User: What surface of the target does this nanobody cover? The target is the F subunit of a vacuolar H+-transporting two-sector ATPase from Desulfuromonadales.

Target sequence: MDIFVLGSEEVVVAFAMGGMAGRTVSDRREARDALNVDFAAEEIRLLVIEEQVAEMARDRVEALKLDPKAPLIVEVPGLSGPLEERRTPLEMVRRALGIEL

Starting nanobody: QVQLVESGGGLVQAGGSLRLSCAVSGRISGEYTVGWFRQAPGKEREFVATILWRTGITLYADSVKGRFTISRDTAKNMVFLQMNSLKIEDTALYYCAVSREVLLGQGRNPSLYEYWGQGTQVTVSS

Predicted complex (target, then binder):
């Protein structure tokens, strides 16, 4: 898996529809467990984390951002507002990476 | 932790139908993926269909789309594969599998499933 998604069920399912595997996280223990993985062994190169999940384990997320062996970490906002106003998973990743549409 | 038991296989004439069942025991929290795979003699295990447990979103292999339907009964912890218009090339050992991860497009890859049943044989005769 090259890209892996951590988030709420809504976010993870939306990214799965875009072809990206993920794991649902609902509390701080699950967030800590999901971040305690050998990402290199799993061949994960980009870790997409919903902001609310990142806040559950902010110290670990920041430590991973500084780790040269860790994947690139991008934080995405949760899905909010009416469906017609929501960004697609691809748009959310592009914005988080600073890539113009 | 998670155990899977398939049933419903058998011998059926081409054009016929079968319904496979997969009993899922054990507890998995959150959203997860259940898949059906099949393996014919001398061939690699091949993806058939997948369903997300909580939302019920499905994905099918092109070779079975329109003929097979995956479904689940959350109250009974069961997943089903309704197979219609069966062809001789559908003959295989059919497995259900579970991944703790949410996998739609990635669910075609059998290596991402942690739990597997023992399989049920489907034989389609002319």
């Amino acid at each position: 898996m090259d890209i892996f998604v951590l988030g709420s069920e809504e976010v993870v399912v939306a990214f799965a529809m875009g072809g990206m595997a993920g794991r649902t996280v609902s509390d701080r223990r699950e967030a800590r467990d999901a971040l305690n993985v050998d990402f290199a062994a799993e061949e994960i190169r980009l870790l997409v984390i919903e902001e609310q999940v990142a806040e559950m384990a902010r110290d670990r997320v920041e430590a991973l951002k500084l780790d040269p062996k860790a994947p690139l970490i991008v934080e995405v906002p949760g899905l909010s507002g009416p469906l017609e106003e929501r960004r697609t998973p691809l748009e959310m990743v592009r914005r988080a990476l600073g890539i113009e549409l | 932790q998670v155990q899977l038991v398939e049933s419903g296989g058998g011998l059926v004439q081409a054009g016929g139908s079968l319904r496979l069942s997969c009993a899922v025991s054990g507890r998995i929290s959150g959203e997860y993926t259940v898949g059906w795979f099949r393996q014919a003699p001398g061939k690699e295990r091949e993806f058939v269909a997948t369903i997300l447990w909580r939302t019920g979103i499905t994905l099918y292999a092109d070779s079975v789309k329109g003929r097979f339907t995956i479904s689940r009964d959350t109250a009974k912890n069961m997943v089903f594969l309704q197979m219609n218009s069966l062809k001789i090339e559908d003959t295989a050992l059919y497995y259900c599998a579970v991944s703790r991860e949410v996998l739609l497009g990635q669910g075609r890859n059998p290596s991402l499933y942690e739990y597997w049943g023992q399989g049920t044989q489907v034989t389609v005769s002319s």

Reply: It covers a mostly nonpolar patch: a helix bearing the target's V12, V13, A16 and M17, with A21, G22, M1 and F4 nearby. The target's E9 and R23 add charge. The binder's CDR1 and CDR2 meet the helix, while CDR3 spreads across the patch. Numbering is sequential along each chain, not by an antibody scheme. All structures and outcomes here come from computer prediction, with nothing measured in a lab.

User: The first step is R to S at position 54 in CDR2, where the arginine lies against the target's E9 and forms a salt bridge. Is this substitution worth pursuing?

Reply: No, it is predicted to bind worse. Serine hardly reaches E9, so it is probably too short to replace the lost interaction.

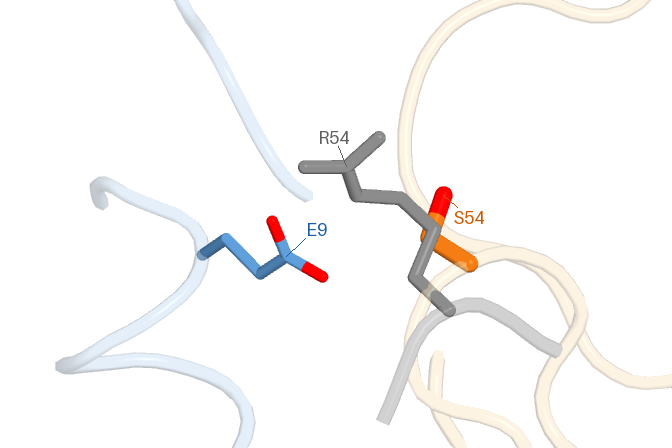
R to S at position 54 beside E9, with the old side chain gray, the new one orange and target residues blue. Each close-up shows one of several predicted models, with close polar atoms joined by dashes; the discussion ignores those that don't recur across predictions.

User: Would you keep or drop T to V at position 55? This CDR2 threonine only grazes the target's E9 and V13.

Reply: Drop it; predicted binding suffers. Valine brushes E9 alone. Threonine's hydroxyl may matter, but such faint contacts don't explain the loss.

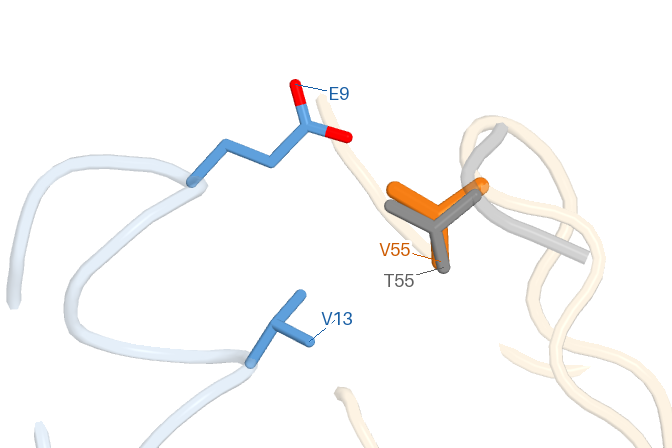
T to V at position 55, with the target's E9 and V13.

User: L52 in CDR2 rests on the target's V13. L to I at position 52: keep or toss?

Reply: Toss; modelled binding worsens. Isoleucine makes no consistent target contact. It is just as nonpolar but branches closer to the backbone, so shape seems to matter.

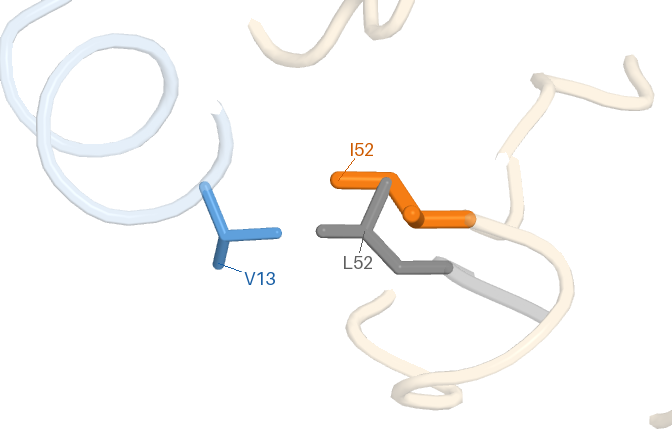
L to I at position 52, with the target's V13.

User: With L to F at position 52, replacing that same leucine on V13, is binding stronger or weaker?

Reply: Much weaker, by prediction. The binder can no longer be placed reliably on the target. The ring may be too bulky for a space that suits leucine.

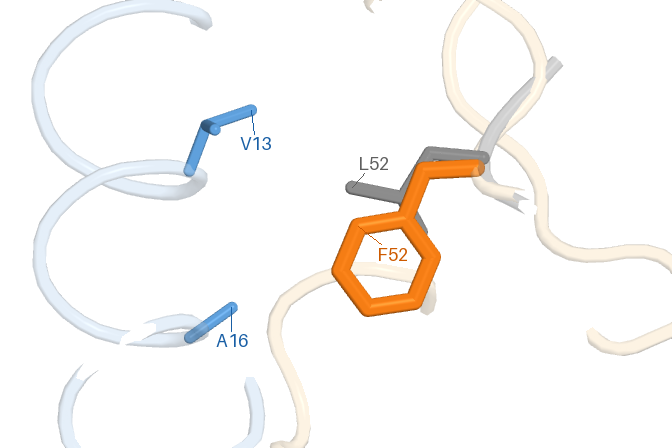
L to F at position 52, laid onto the parent's pose, with the target's V13 and A16.

User: E31 in CDR1 leans on the target's E9, although both are negative. Is E to P at position 31 bad news?

Reply: Yes, predicted binding falls sharply, and no dependable pose emerges. Proline removes the charge clash, but it also restricts the backbone and lacks an amide hydrogen, which may distort the loop.

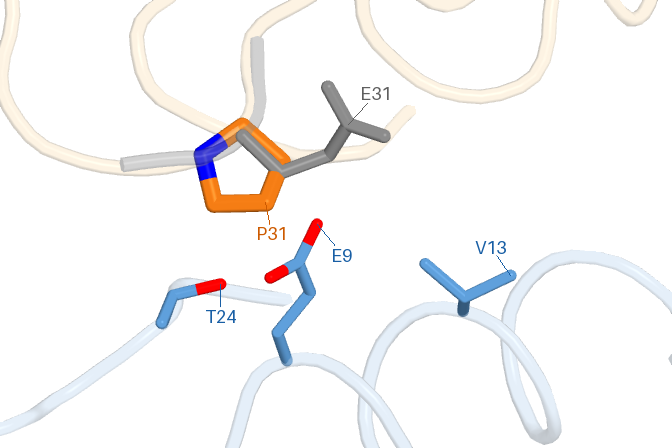
E to P at position 31, with the target's E9, V13 and T24.

User: This step pairs R to N at position 54 with Q to A at position 106. R54 has its salt bridge to the target's E9, and Q106 in CDR3 lies on the target's A21. Would the binder hold on more firmly?

Reply: Yes, more firmly in the prediction, so this becomes the parent sequence. N54 hydrogen-bonds to E9, while A106 skims the target's G19 and A21. A compact amide may serve E9 well, or a smaller residue may fit the target's loop better; neither substitution can be credited alone.

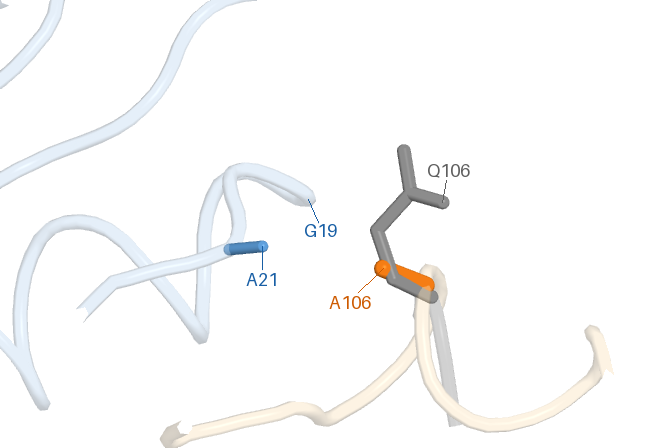
Q to A at position 106, with the target's G19 and A21.

User: Is L to M at position 52, together with L to K at position 103, worth pursuing? L52 touches the target's V13, and L103 in CDR3 touches its A21.

Reply: No, the pair is expected to bind far worse, and its placement is uncertain. Methionine changes the shape at one nonpolar contact and lysine brings charge to another. Either could be responsible.

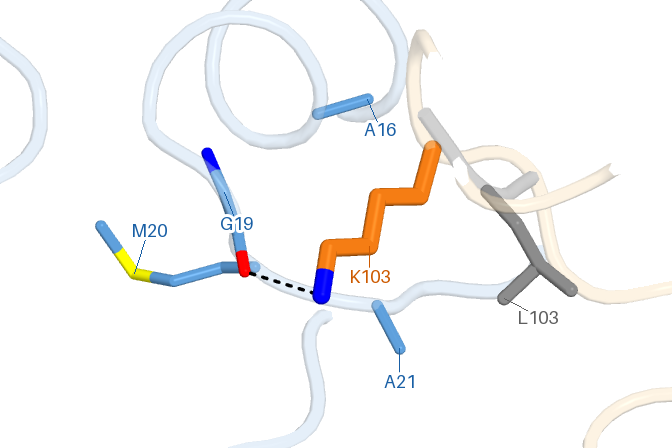
L to K at position 103, with the target's A16, G19, M20 and A21.

User: Would you keep or drop N to E at position 54, where asparagine hydrogen-bonds to the target's E9?

Reply: Drop it; computed binding suffers badly. Glutamate scarcely touches E9, and the binder's V102 loses contact with the target's V13. The likely cause is a hydrogen-bond donor giving way to a charge that repels E9.

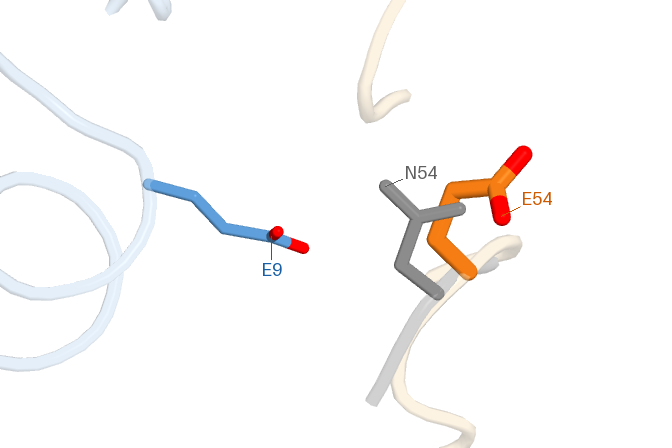
N to E at position 54, with the target's E9.

User: V102 in CDR3 nestles against the target's V12 and V13, and its backbone hydrogen-bonds to that of the target's G22. V to L at position 102: keep or toss?

Reply: Toss; predicted binding is far worse, with no trustworthy pose. The site is probably tight, so a larger side chain could push the backbone away from G22.

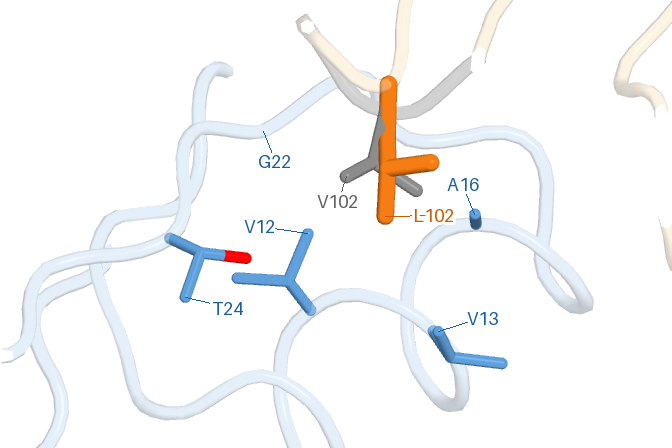
V to L at position 102, with the target's V12, V13, A16, G22 and T24.

User: Take S to Y at position 29 with L to F at position 52. S29 in CDR1 grazes the target's T24 and E30, while L52 sits on its V13. Stronger or weaker?

Reply: Much weaker in the model, which finds no convincing arrangement. F52 alone has a similar effect in the starting sequence, so it may be enough to explain this. Tyrosine's own effect is unknown.

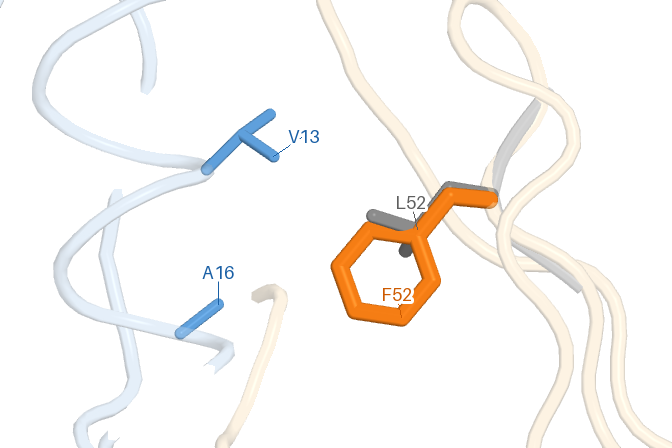
L to F at position 52, laid onto the parent's pose, with the target's V13 and A16.

User: E101 in CDR3 contacts the target's F4 and forms a salt bridge with its R23. Is E to L at position 101 bad news?

Reply: No, it is good news for predicted binding, and the variant becomes the parent sequence. Leucine settles against the target's M1, F4 and G22. Covering this nonpolar surface appears to be worth more than the salt bridge.

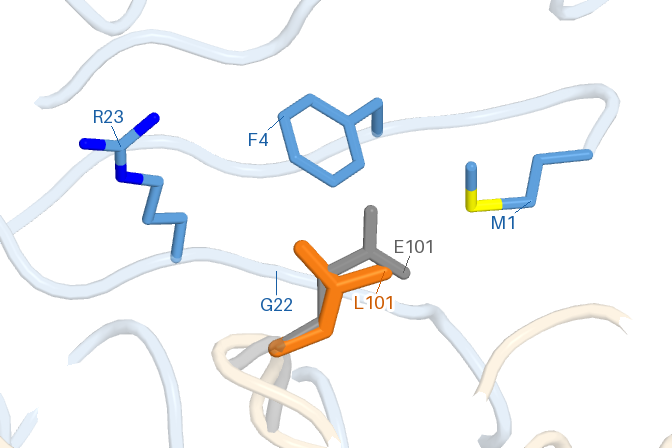
E to L at position 101, with the target's M1, F4, G22 and R23.

User: With T to I at position 55 and L to S at position 103, would the binder hold on more firmly? T55 brushes the target's E9 and V13, and L103 covers its A21.

Reply: No, far less firmly by prediction, and the pose is unreliable. Serine gives up nonpolar bulk at A21, while isoleucine, like valine, removes the hydroxyl at position 55. Both may contribute.

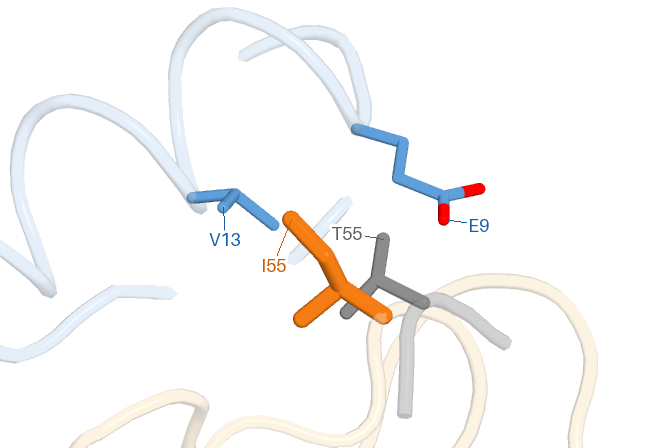
T to I at position 55, with the target's E9 and V13.

User: G105 in CDR3 only just meets the target's A16. Is G to D at position 105 worth pursuing?

Reply: Not for binding, which is predicted to be about the same, so the parent sequence stays. Aspartate lightly touches the target's A16 and G19. It probably sits at the rim, where its charge can remain in water.

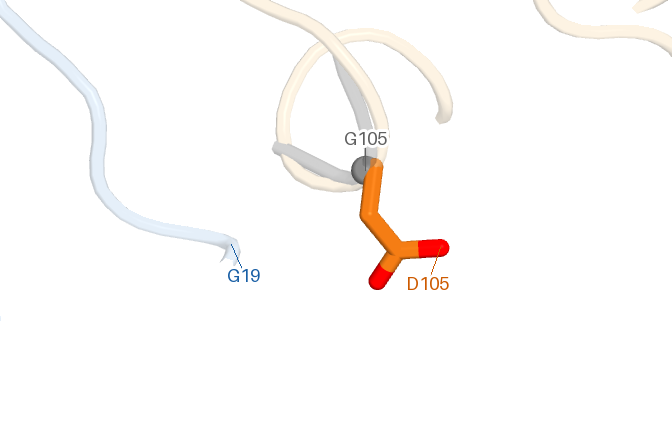
G to D at position 105, with the target's G19.

User: Would you keep or drop L to P at position 104? This CDR3 leucine lies across the target's A16 and M17.

Reply: Drop it; modelled binding suffers greatly. Proline contacts the target's A16, G19, M20 and A21 but leaves M17. The binder's T55 now presses on the target's V13, while its L52 and V102 lose V13 and its L103 loses A21. Proline seems to reshape the loop and unseat the nonpolar core.

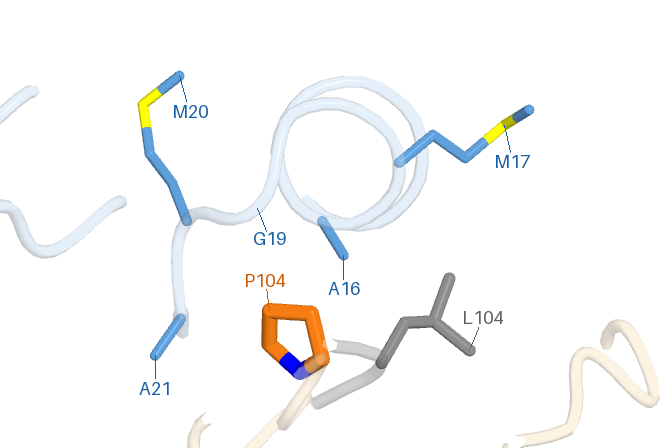
L to P at position 104, with the target's A16, M17, G19, M20 and A21.

User: L101 touches the target's M1, F4 and G22. L to F at position 101: keep or toss?

Reply: Either, as predicted binding hardly shifts; the parent sequence keeps leucine. Phenylalanine retains M1 and F4 but not G22, and a hydrogen bond from the binder's S29 to the target's E30 disappears. This site seems to accept nonpolar side chains of different shapes.

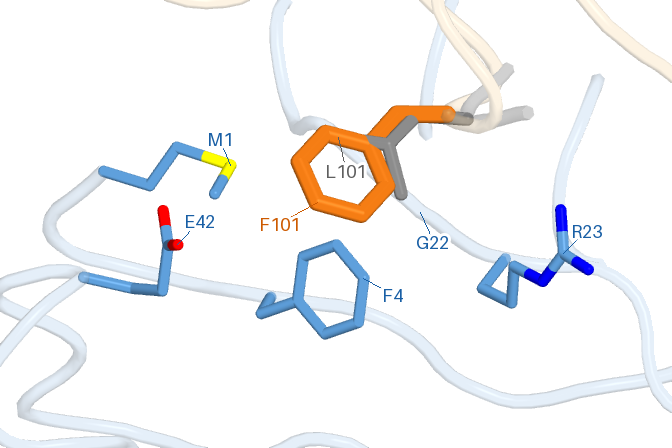
L to F at position 101, with the target's M1, F4, G22, R23 and E42.

User: Consider N to V at position 54 with G to K at position 105. N54 lies against the target's E9 and hydrogen-bonds to it, while G105 grazes its A16. Stronger or weaker?

Reply: Weaker, by prediction. V54 makes only faint contact with E9, and K105 rests on the target's G19. The binder also loses S29's hydrogen bond to the target's E30 and E31's packing against E9. Valine's inability to donate a side-chain hydrogen bond is a plausible cause, though lysine may share the blame.

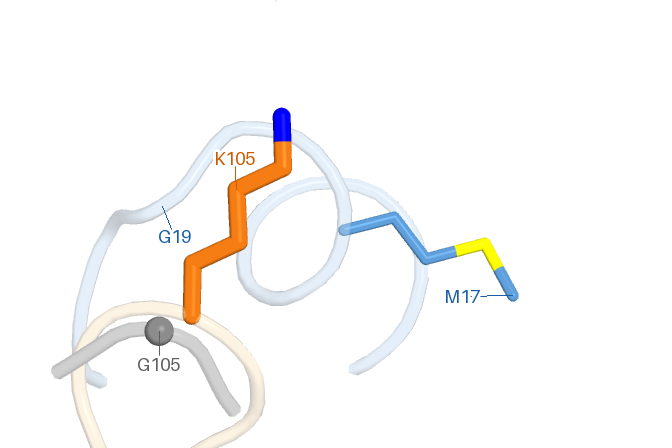
G to K at position 105, with the target's M17 and G19.

User: Which design comes out best overall?

Reply: The one carrying R to N at position 54, E to L at position 101 and Q to A at position 106. It is predicted to bind far better than the starting nanobody, with a confidently modelled interface.

Final sequence: QVQLVESGGGLVQAGGSLRLSCAVSGRISGEYTVGWFRQAPGKEREFVATILWNTGITLYADSVKGRFTISRDTAKNMVFLQMNSLKIEDTALYYCAVSRLVLLGAGRNPSLYEYWGQGTQVTVSS

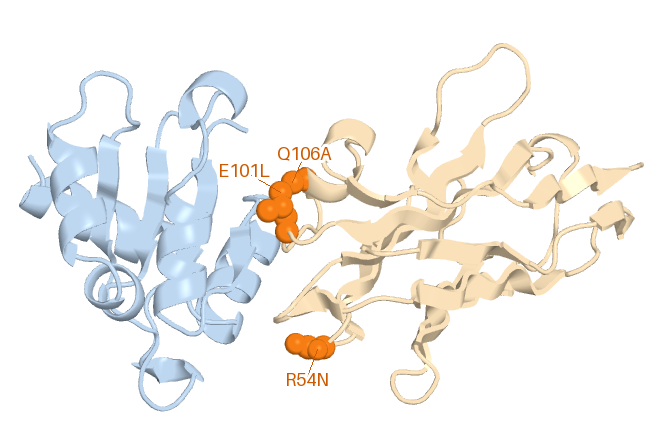
The final complex, with the target pale blue, the binder pale orange and side chains that differ from the start as orange spheres.

User: What does this target want from a binder?

Reply: The predictions favor a closely fitted nonpolar core: the binder's L52 on the target's V13, V102 on V12 and V13 with its backbone bonded to G22, and L104 on A16 and M17. L103 on A21 also looks worth preserving, though it changes only in paired substitutions. At binder position 101, leucine or phenylalanine suits the target's M1 and F4, and leucine beats the salt-bridging glutamate.

At binder position 54, they favor a hydrogen-bond donor that reaches the target's E9, with asparagine doing best when accompanied by A106. Threonine is preferred at position 55, while position 105 tolerates aspartate. They argue against swapping the leucine at 52, enlarging the valine at 102, placing a negative charge at 54, or putting proline at 31 or 104.